# Fitting a minibinder to a Bacillus flagellar protein

A tryptophan sits on one helix of this Bacillus flagellar protein, offering a broad aromatic surface to a binding partner. The same helix carries a phenylalanine and several charged residues, and a nearby loop adds an asparagine, an arginine and a leucine.

The target sequence: MVSSLGNCPKCGKLYLKVRKICDACFEKQEEDFRKVSSYLWDHPGCSMKELSEGTDVSTSQIRQFIMENRILIGQFSNLSYPCDSCGKPIKHGRTCPSCLKNVRELAQTIEFEKQKEKEEKDRPSSYKIYRD

The starting design, a 94-residue minibinder: SEKIRRFAELMIRSFREQGREEDARRFRRFVEAFERGDYEEMERIAEKVEDPVARTLFWNSYWFLRKGAPDPERFERIFREAQRKLYYSWLERQ

Structure prediction before any mutation:
């Protein structure tokens, strides 16, 4: 099946969207994965900074490998990166547990307020005046 | 060793259960290459795997087989957990 054309989110070049990135960026990403993985198996206690410097792969790319579960994080316990919301070090996902709890609590508050609004509108006793 | 053979059997069964018969056949050849000491063939096999999920599993297995793990007993548990998380991450991105 022929996929549509699009622009690679990594490099911006036009490509046939058979993947999420173009072939050149995919090959680079996979070479970076091999370099990172090889370095980690040789230096299992290394930090994120040491790994990035030793492989010339950005911490952003390494973080992507971790979030995609391509790296055996249980094997390499000194790898951490900042939570997107608060900057606290995490080893998994984008957001730490306490920031995730805050998002869930906000969603619950919004739903509670929506239910209260619905109940108020269903009451026939209001003097409310609707605009237009 | 027996741990390596068990590891290989687990991986092949897992690929088949996911409907990845070609990756199962590739993994068998990959382990056979390791047993012959043909590390260049192992690399050629892993490089031809296009699916990032399978490719990740092949390369992690390559390093495990070539370099070993500090705690081989814990490696199987860690690897199975990583494999499960890798699969869920893939499903979420669909």
């Amino acid at each position: 099946m022929v996929s549509s054309l699009g622009n690679c989110p990594k490099c911006g070049k036009l490509y046939l969207k058979v993947r999420k990135i173009c072939d050149a960026c995919f090959e680079k990403q996979e070479e970076d994965f091999r370099k990172v993985s090889s370095y980690l198996w040789d230096h299992p206690g290394c930090s994120m900074k040491e790994l990035s410097e030793g492989t010339d792969v950005s911490t952003s790319q390494i973080r992507q490998f971790i979030m995609e579960n391509r790296i055996l994080i249980g094997q390499f316990s000194n790898l951490s990166y900042p939570c997107d919301s608060c900057g606290k070090p995490i080893k998994h996902g984008r957001t730490c547990p306490s920031c995730l709890k805050n998002v869930r609590e906000l969603a619950q508050t919004i739903e509670f307020e929506k239910q209260k609004e619905k109940e108020e509108k269903d009451r026939p006793s209001s003097y409310k005046i609707y605009r237009d | 060793s027996e741990k390596i053979r068990r590891f290989a059997e687990l991986m092949i069964r897992s690929f088949r259960e996911q409907g990845r018969e070609e990756d199962a056949r590739r993994f068998r050849r990959f382990v056979e290459a390791f047993e012959r000491g043909d590390y260049e063939e192992m690399e050629r096999i892993a490089e031809k795997v296009e699916d990032p999920v399978a490719r990740t599993l092949f390369w992690n297995s390559y390093w495990f087989l070539r370099k070993g793990a500090p705690d081989p007993e814990r490696f199987e548990r860690i690897f199975r957990e990583a494999q499960r998380k890798l699969y869920y991450s893939w499903l979420e991105r669909q």

All structures and binding effects described here were computed, and none was measured in an experiment.

In the starting model, the binder's fourth helix lay against the target helix, with binder W59 on target F33 and R34, and binder W63 on target S38 and the tryptophan, W41. Its fifth helix met target N69, L72 and G74. A script chose the mutations, and each candidate was built from and compared with the current lead, the best design up to that point.

Candidate 1. W63F was predicted to improve binding and became the current lead. The binder's tryptophan had hydrogen-bonded to target S37 while resting against S38 and W41. Phenylalanine gave up the hydrogen bond but packed against all three, which suggests that the fit of the ring mattered more here than a polar contact.

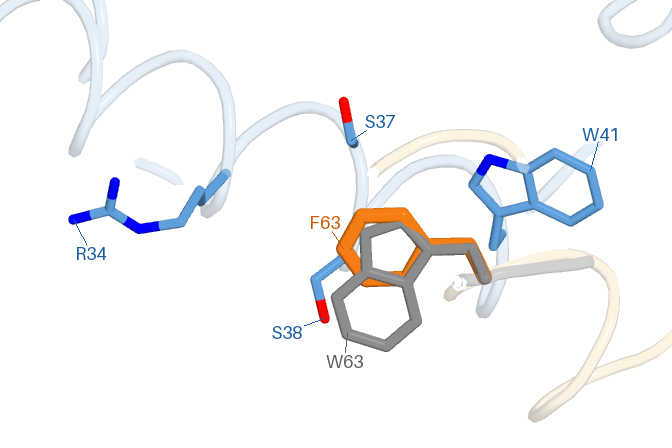
W63F beside target R34, S37, S38 and W41, with the old side chain in gray, the new one in orange and target residues in blue. Throughout, dashed lines are the polar contacts of just the one model drawn; the text counts only contacts that most of the models share.

Candidate 2. With E81D+K85A, predicted binding was much weaker, and the pair was dropped. Binder E81 had no steady partner, whereas D81 touched target L72, and A85 still met target N69 as the lysine had. Farther away, binder P70 lost its contacts with target W41, P44 and Q75. Shortening both side chains may have changed how the binder sat, but neither mutation could be singled out.

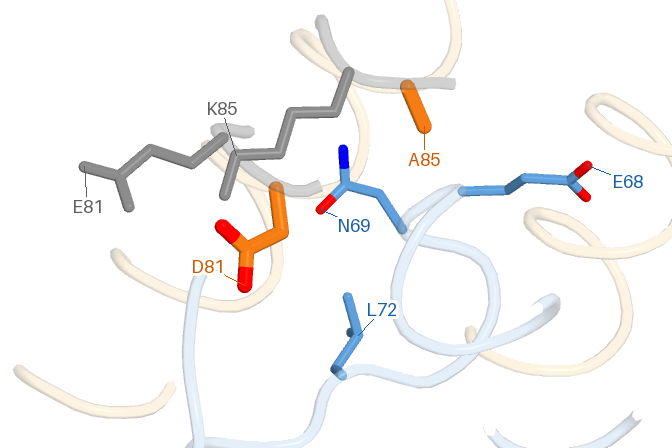
E81D+K85A near target E68, N69 and L72, with the old binder overlaid on the new pose.

Candidate 3. T56S+G68T+K85A was predicted to be very harmful and was not kept. In the current lead, binder T56 packed against and hydrogen-bonded to target R70, G68 grazed target W41, and K85 lay on target N69. The candidate could not be placed reliably, leaving no new contacts to interpret. K85A had now appeared in two setbacks, though never alone.

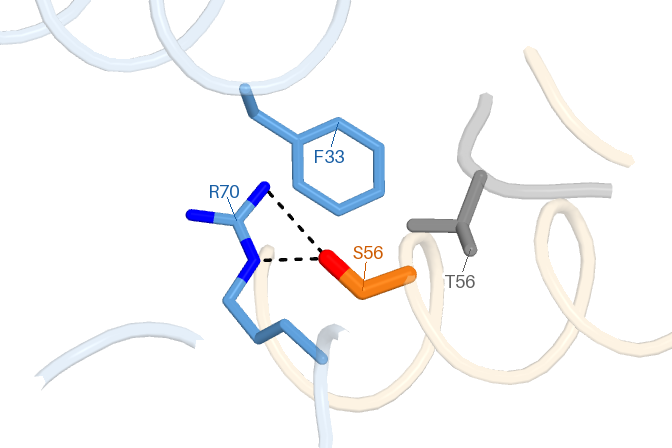
T56S with target F33 and R70.

Candidate 4. R55L+A69M+I78N was expected to reduce affinity sharply, so the lead stood. Binder R55 had formed a salt bridge with target E30, despite lying near the positive R34 and R70. Binder A69 had brushed target W41 and Q75, and I78 had rested on target G74 and Q75. No trustworthy pose emerged, but removing the charge pair and making a hydrophobic contact polar were both plausible costs.

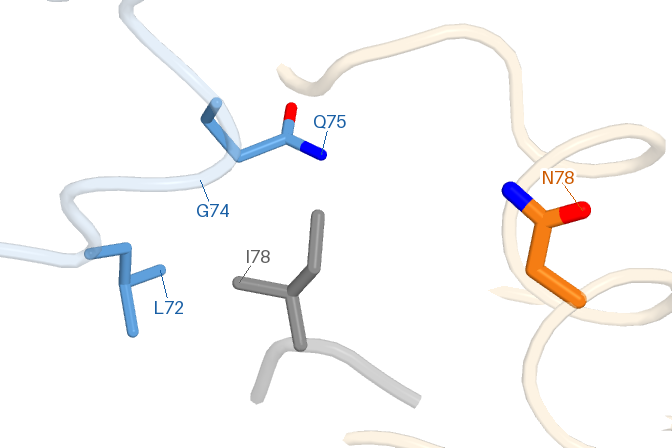
I78N overlaid on the earlier pose, beside target L72, G74 and Q75.

Candidate 5. The predicted effect of P70W+D71T+A82H was negative, and it was set aside. Binder W70 kept the proline's contact with target W41 but exchanged P44 and Q75 for F76. Position 71 lost its backbone hydrogen bond to target Q75, while H82 gained one to the backbone of target N69 and packed on L72. Elsewhere, binder R74 found target Q75, but the salt bridge from binder E47 to target R34 disappeared. The gains apparently did not cover the losses.

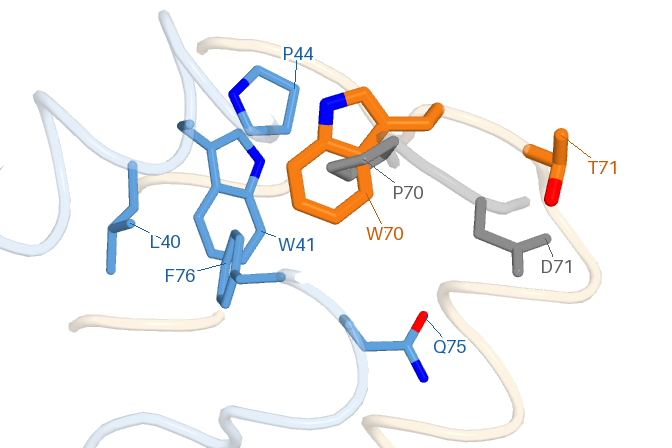
P70W+D71T with target L40, W41, P44, Q75 and F76.

Candidate 6. S61L+I78V was predicted to improve binding greatly, and both mutations were carried forward. Neither serine nor leucine at binder position 61 touched the target steadily. At position 78, isoleucine had met target G74 and Q75, whereas valine met W41 and Q75. The whole pose shifted: binder W59 gained packing on target F33, and binder N60 gained hydrogen bonds to target S37 and W41. Some contacts went, including the bridge from binder E47 to target R34. The smaller valine may have let the helices settle differently, or the leucine may have acted from within the binder.

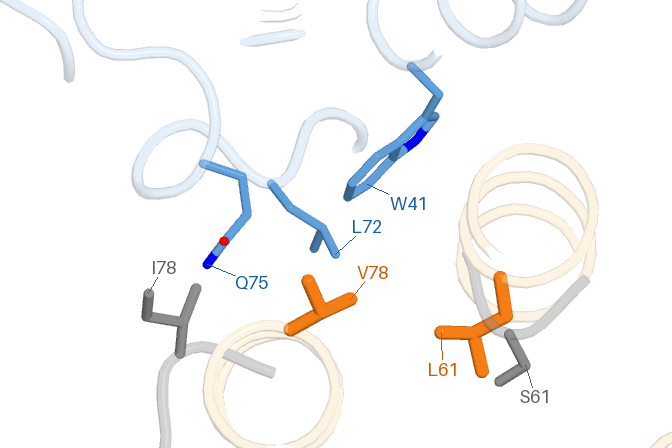
S61L+I78V with target W41, L72 and Q75, the old binder overlaid on the new pose.

Candidate 7. F63R was predicted to impair binding severely and was discarded. The binder's phenylalanine had nestled among target R34, S37, S38 and W41, and with arginine there was no dependable pose. This single mutation replaced a flat, nonpolar ring with a flexible, charged chain. It probably sacrificed packing on target W41 while bringing a positive charge close to R34.

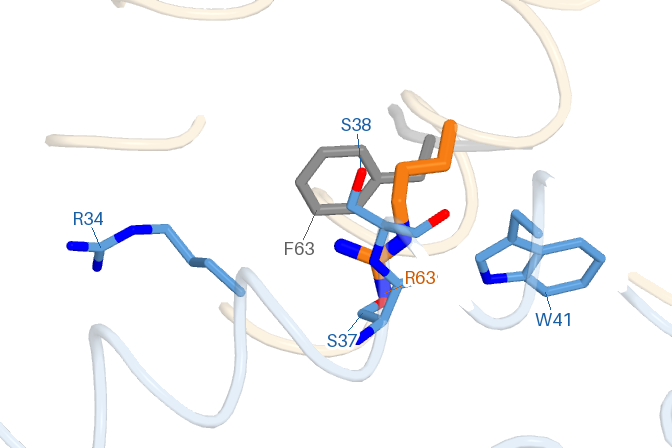
F63R overlaid on the earlier pose, among target R34, S37, S38 and W41.

Candidate 8. For V78T+S89Q, predicted binding was far weaker, leaving the lead unchanged. Binder V78 had packed against target W41 and Q75, while S89 only skimmed target N69. The new complex was too uncertain to read. Threonine is nearly the shape of valine but swaps a methyl for a hydroxyl, which may have suited the tryptophan face poorly, although S89Q could also have contributed.

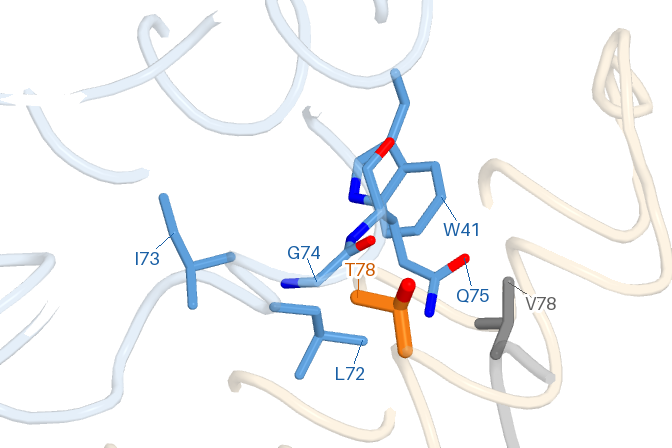
V78T overlaid on the earlier pose, near target W41, L72, I73, G74 and Q75.

Candidate 9. V53Q+T56S+S89I was expected to enhance affinity and became the current lead. Binder V53 had no steady contact, but Q53 hydrogen-bonded to the backbone of target E68 and lay against R70. Binder S56 kept the threonine's interactions with target R70 and added packing on F33, while I89 stayed at the fringe. Binder P52 also engaged target F26 and R70, and binder E92 bonded to target N69, though N60 lost its bond to target S37. A fuller grip on the target loop may explain the shared gain. T56S, also part of candidate 3, was evidently acceptable in this setting.

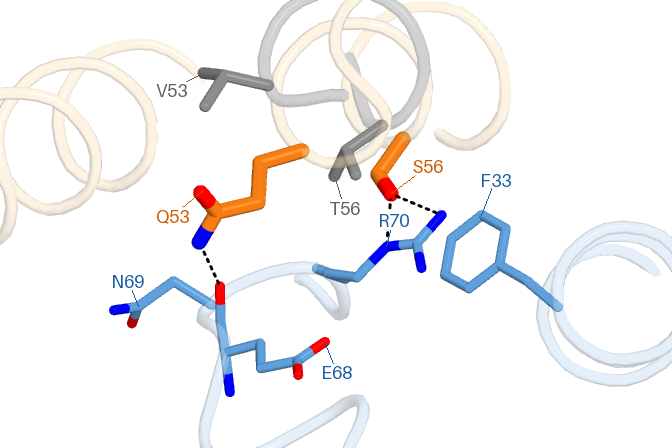
V53Q+T56S with target F33, E68, N69 and R70.

Candidate 10. R55Y+I89K had a strongly negative predicted effect and went no further. Binder R55 had paired with target E30, and I89 had only lightly touched target E68 and N69. Tyrosine cannot form that salt bridge, which offers one explanation, but with two mutations and no reliable pose the cause stayed open.

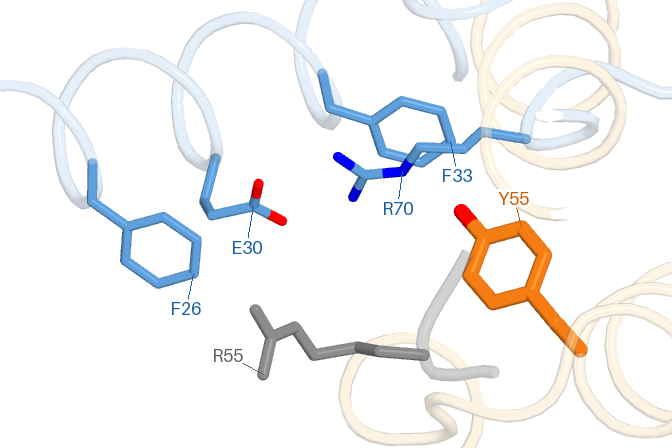
R55Y overlaid on the earlier pose, beside target F26, E30, F33 and R70.

Candidate 11. R55N+S56Y was predicted to be highly harmful, and the lead was retained. The pair removed the binder's positive charge opposite target E30 and put a large ring where serine had fitted against target F33 and R70. Crowding at position 56 was a reasonable suspicion, though the model gave no firm placement to confirm it.

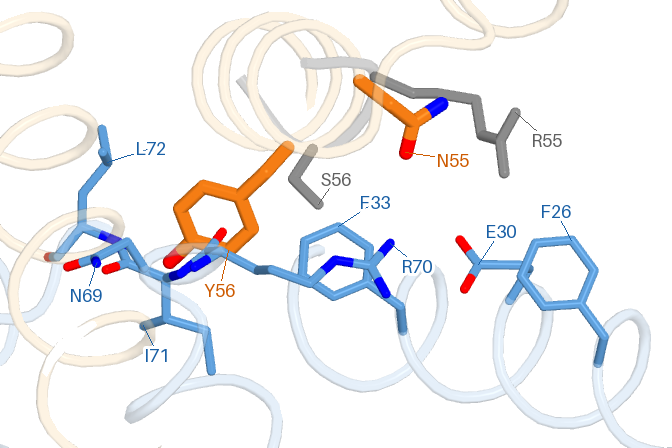
R55N+S56Y overlaid on the earlier pose, with target residues including E30, F33 and R70.

Candidate 12. E92Q was predicted to be harmless, with binding about unchanged, and it was not adopted. Binder E92 had hydrogen-bonded to target N69. Glutamine kept that bond and added another to the backbone of target M67. The negative charge therefore seemed dispensable, and the extra hydrogen bond brought no evident benefit.

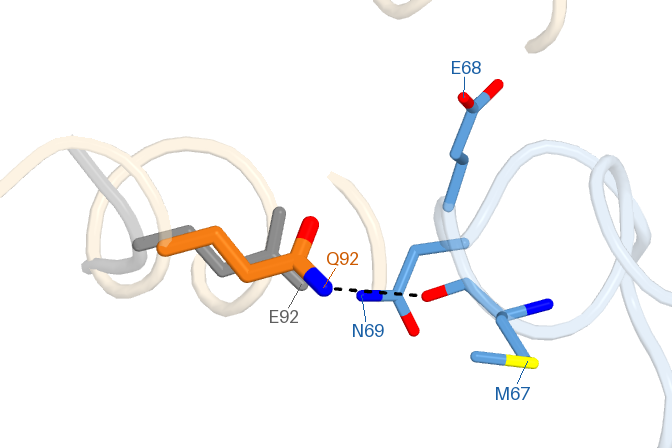
E92Q with target M67, E68 and N69.

Candidate 13. S56E was expected to reduce affinity greatly and was rejected. The binder's serine had sat against target F33 and R70, hydrogen-bonding to the latter. Glutamate might look like a natural partner for that arginine, yet no credible pose resulted. Since threonine and serine had both been accommodated, the spot probably lacked room for a longer, charged side chain, and nearby target E30 may have repelled it.

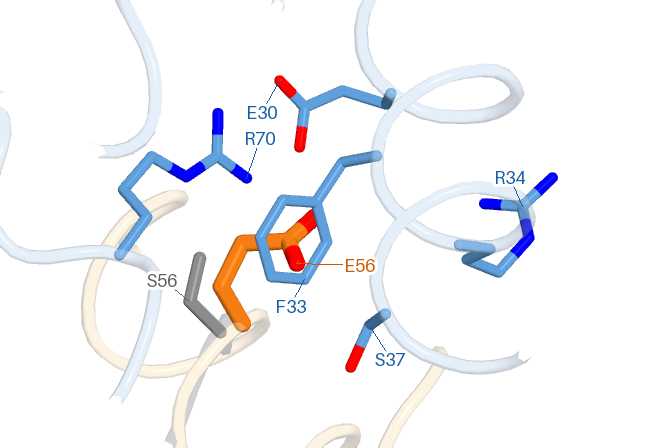
S56E overlaid on the earlier pose, among target E30, F33, R34, S37 and R70.

Candidate 14. W59L+F63V+R77L made predicted binding much weaker and was dropped. Binder W59 had covered target F33 and R34, and F63 had continued along the target helix to W41, while R77 just reached target Q75. The candidate's placement was uncertain. Shrinking both aromatic residues likely removed much of the packing surface, though the three effects could not be separated.

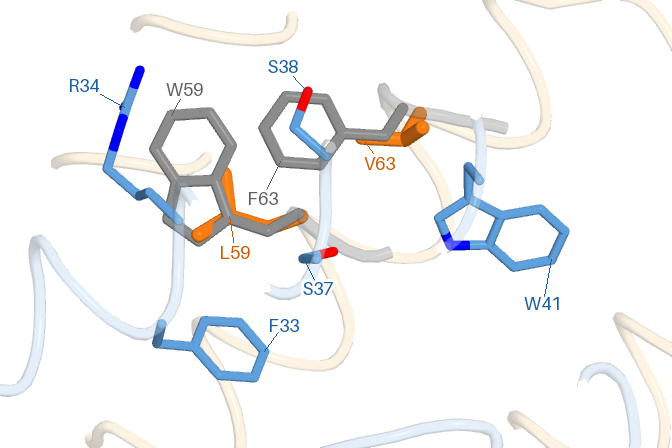
W59L+F63V with target F33, R34, S37, S38 and W41.

Candidate 15. R55E was predicted to impair binding, so the arginine stayed. The salt bridge with target E30 gave way to two negative charges side by side, and binder S56 lost its hydrogen bond to target R70. As a single mutation, this supported the inference that a positive charge suited position 55. The penalty was milder than in the earlier combinations that changed R55, so loss of the bridge alone probably did not explain those.

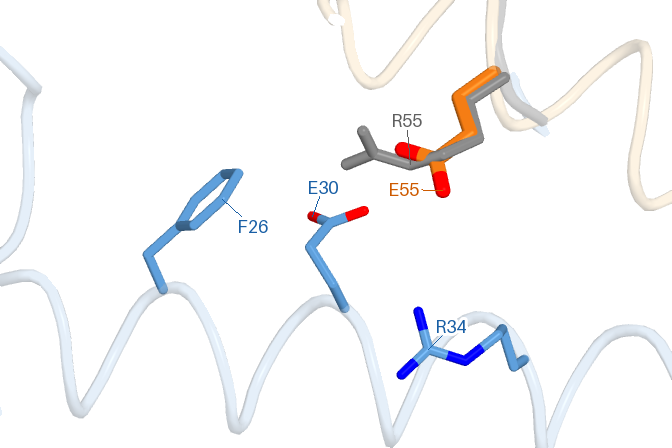
R55E beside target F26, E30 and R34.

Candidate 16. The predicted effect of S56H+N60G+R77Y was severely negative, and none of the three was kept. Binder N60 had packed on target W41 and L72 and hydrogen-bonded to W41 and the backbone of R70, linking the target's helix and loop. Glycine removed that side chain and tends to loosen helices. Histidine added bulk where binder S56 had met target F33 and R70, while R77 had been marginal. Without a dependable pose, these remained possible causes only.

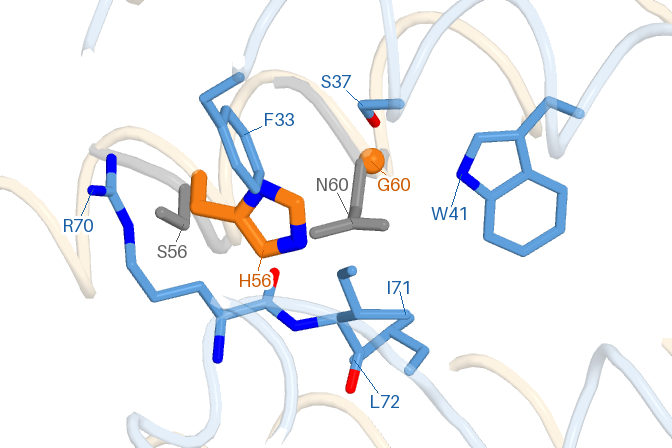
S56H+N60G overlaid on the earlier pose, with target residues including F33, W41, R70 and L72.

Candidate 17. F64Y+A82R+I89L was predicted to be very harmful and did not replace the lead. Binder A82 had rested on target L72, and R82 kept that contact while adding packing and a hydrogen bond with N69. However, the pose shifted. Binder Y64 only grazed target W41, where phenylalanine had packed, and position 89 lost its faint contacts. Binder N60 also lost its hydrogen bonds to target W41, and Q53 came off target R70. The looser hold on the tryptophan may have outweighed the contacts gained.

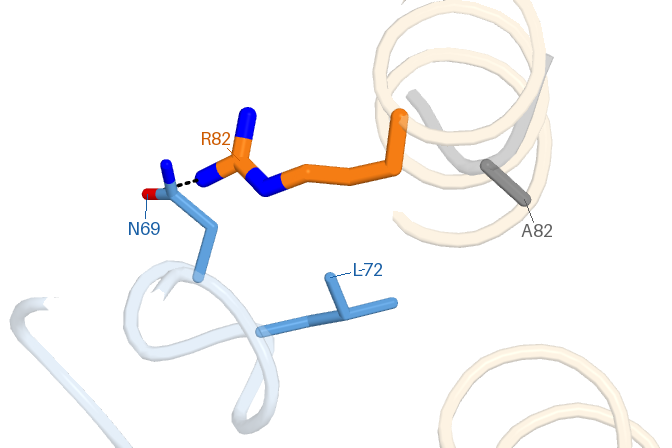
A82R near target N69 and L72, with the old binder overlaid on the new pose.

The best design overall was candidate 9, which carried V53Q+T56S+S61L+W63F+I78V+S89I relative to the start. Its predicted binding was far stronger than that of the starting design, and its interface was modelled with confidence.

The final sequence: SEKIRRFAELMIRSFREQGREEDARRFRRFVEAFERGDYEEMERIAEKVEDPQARSLFWNLYFFLRKGAPDPERFERVFREAQRKLYYIWLERQ

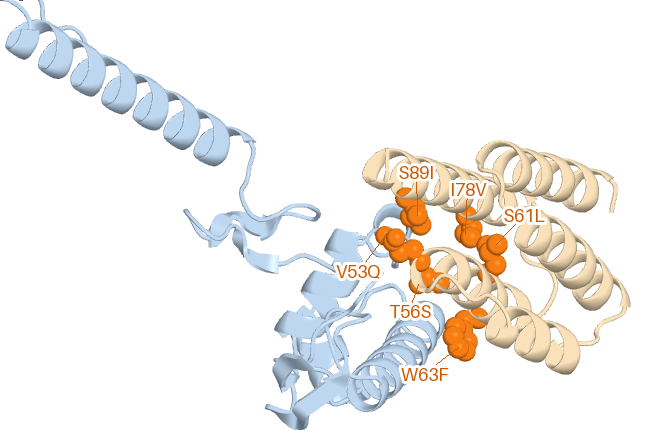
The whole final complex, with the target in pale blue, the binder in pale orange and side chains that differ from the start as orange spheres.

Against this target, the predictions favored a binder helix with an aromatic face: W59 on target F33 and R34, and F63 and F64 around target W41. The evidence was clearest at binder position 63, where phenylalanine outperformed both tryptophan and arginine. Binder N60 linked target W41 to the loop, and the small, nonpolar V78 also packed on W41, although neither position was changed alone. The models further preferred a positive residue at binder position 55, opposite target E30, and a small hydroxyl side chain at 56, beside target R70. Polar binder residues Q53, E81, K85 and E92 hydrogen-bonded along the target stretch from E68 to Q75, with glutamine serving equally well at 92.

The clearest things to avoid in the binder, according to the predictions, were arginine at 63 and glutamate at 55 or 56. Combined mutations argued more tentatively against bulky residues at 56 or 82, polar ones at 78, glycine at 60, alanine at 85 and smaller replacements for the rings at 59 and 63.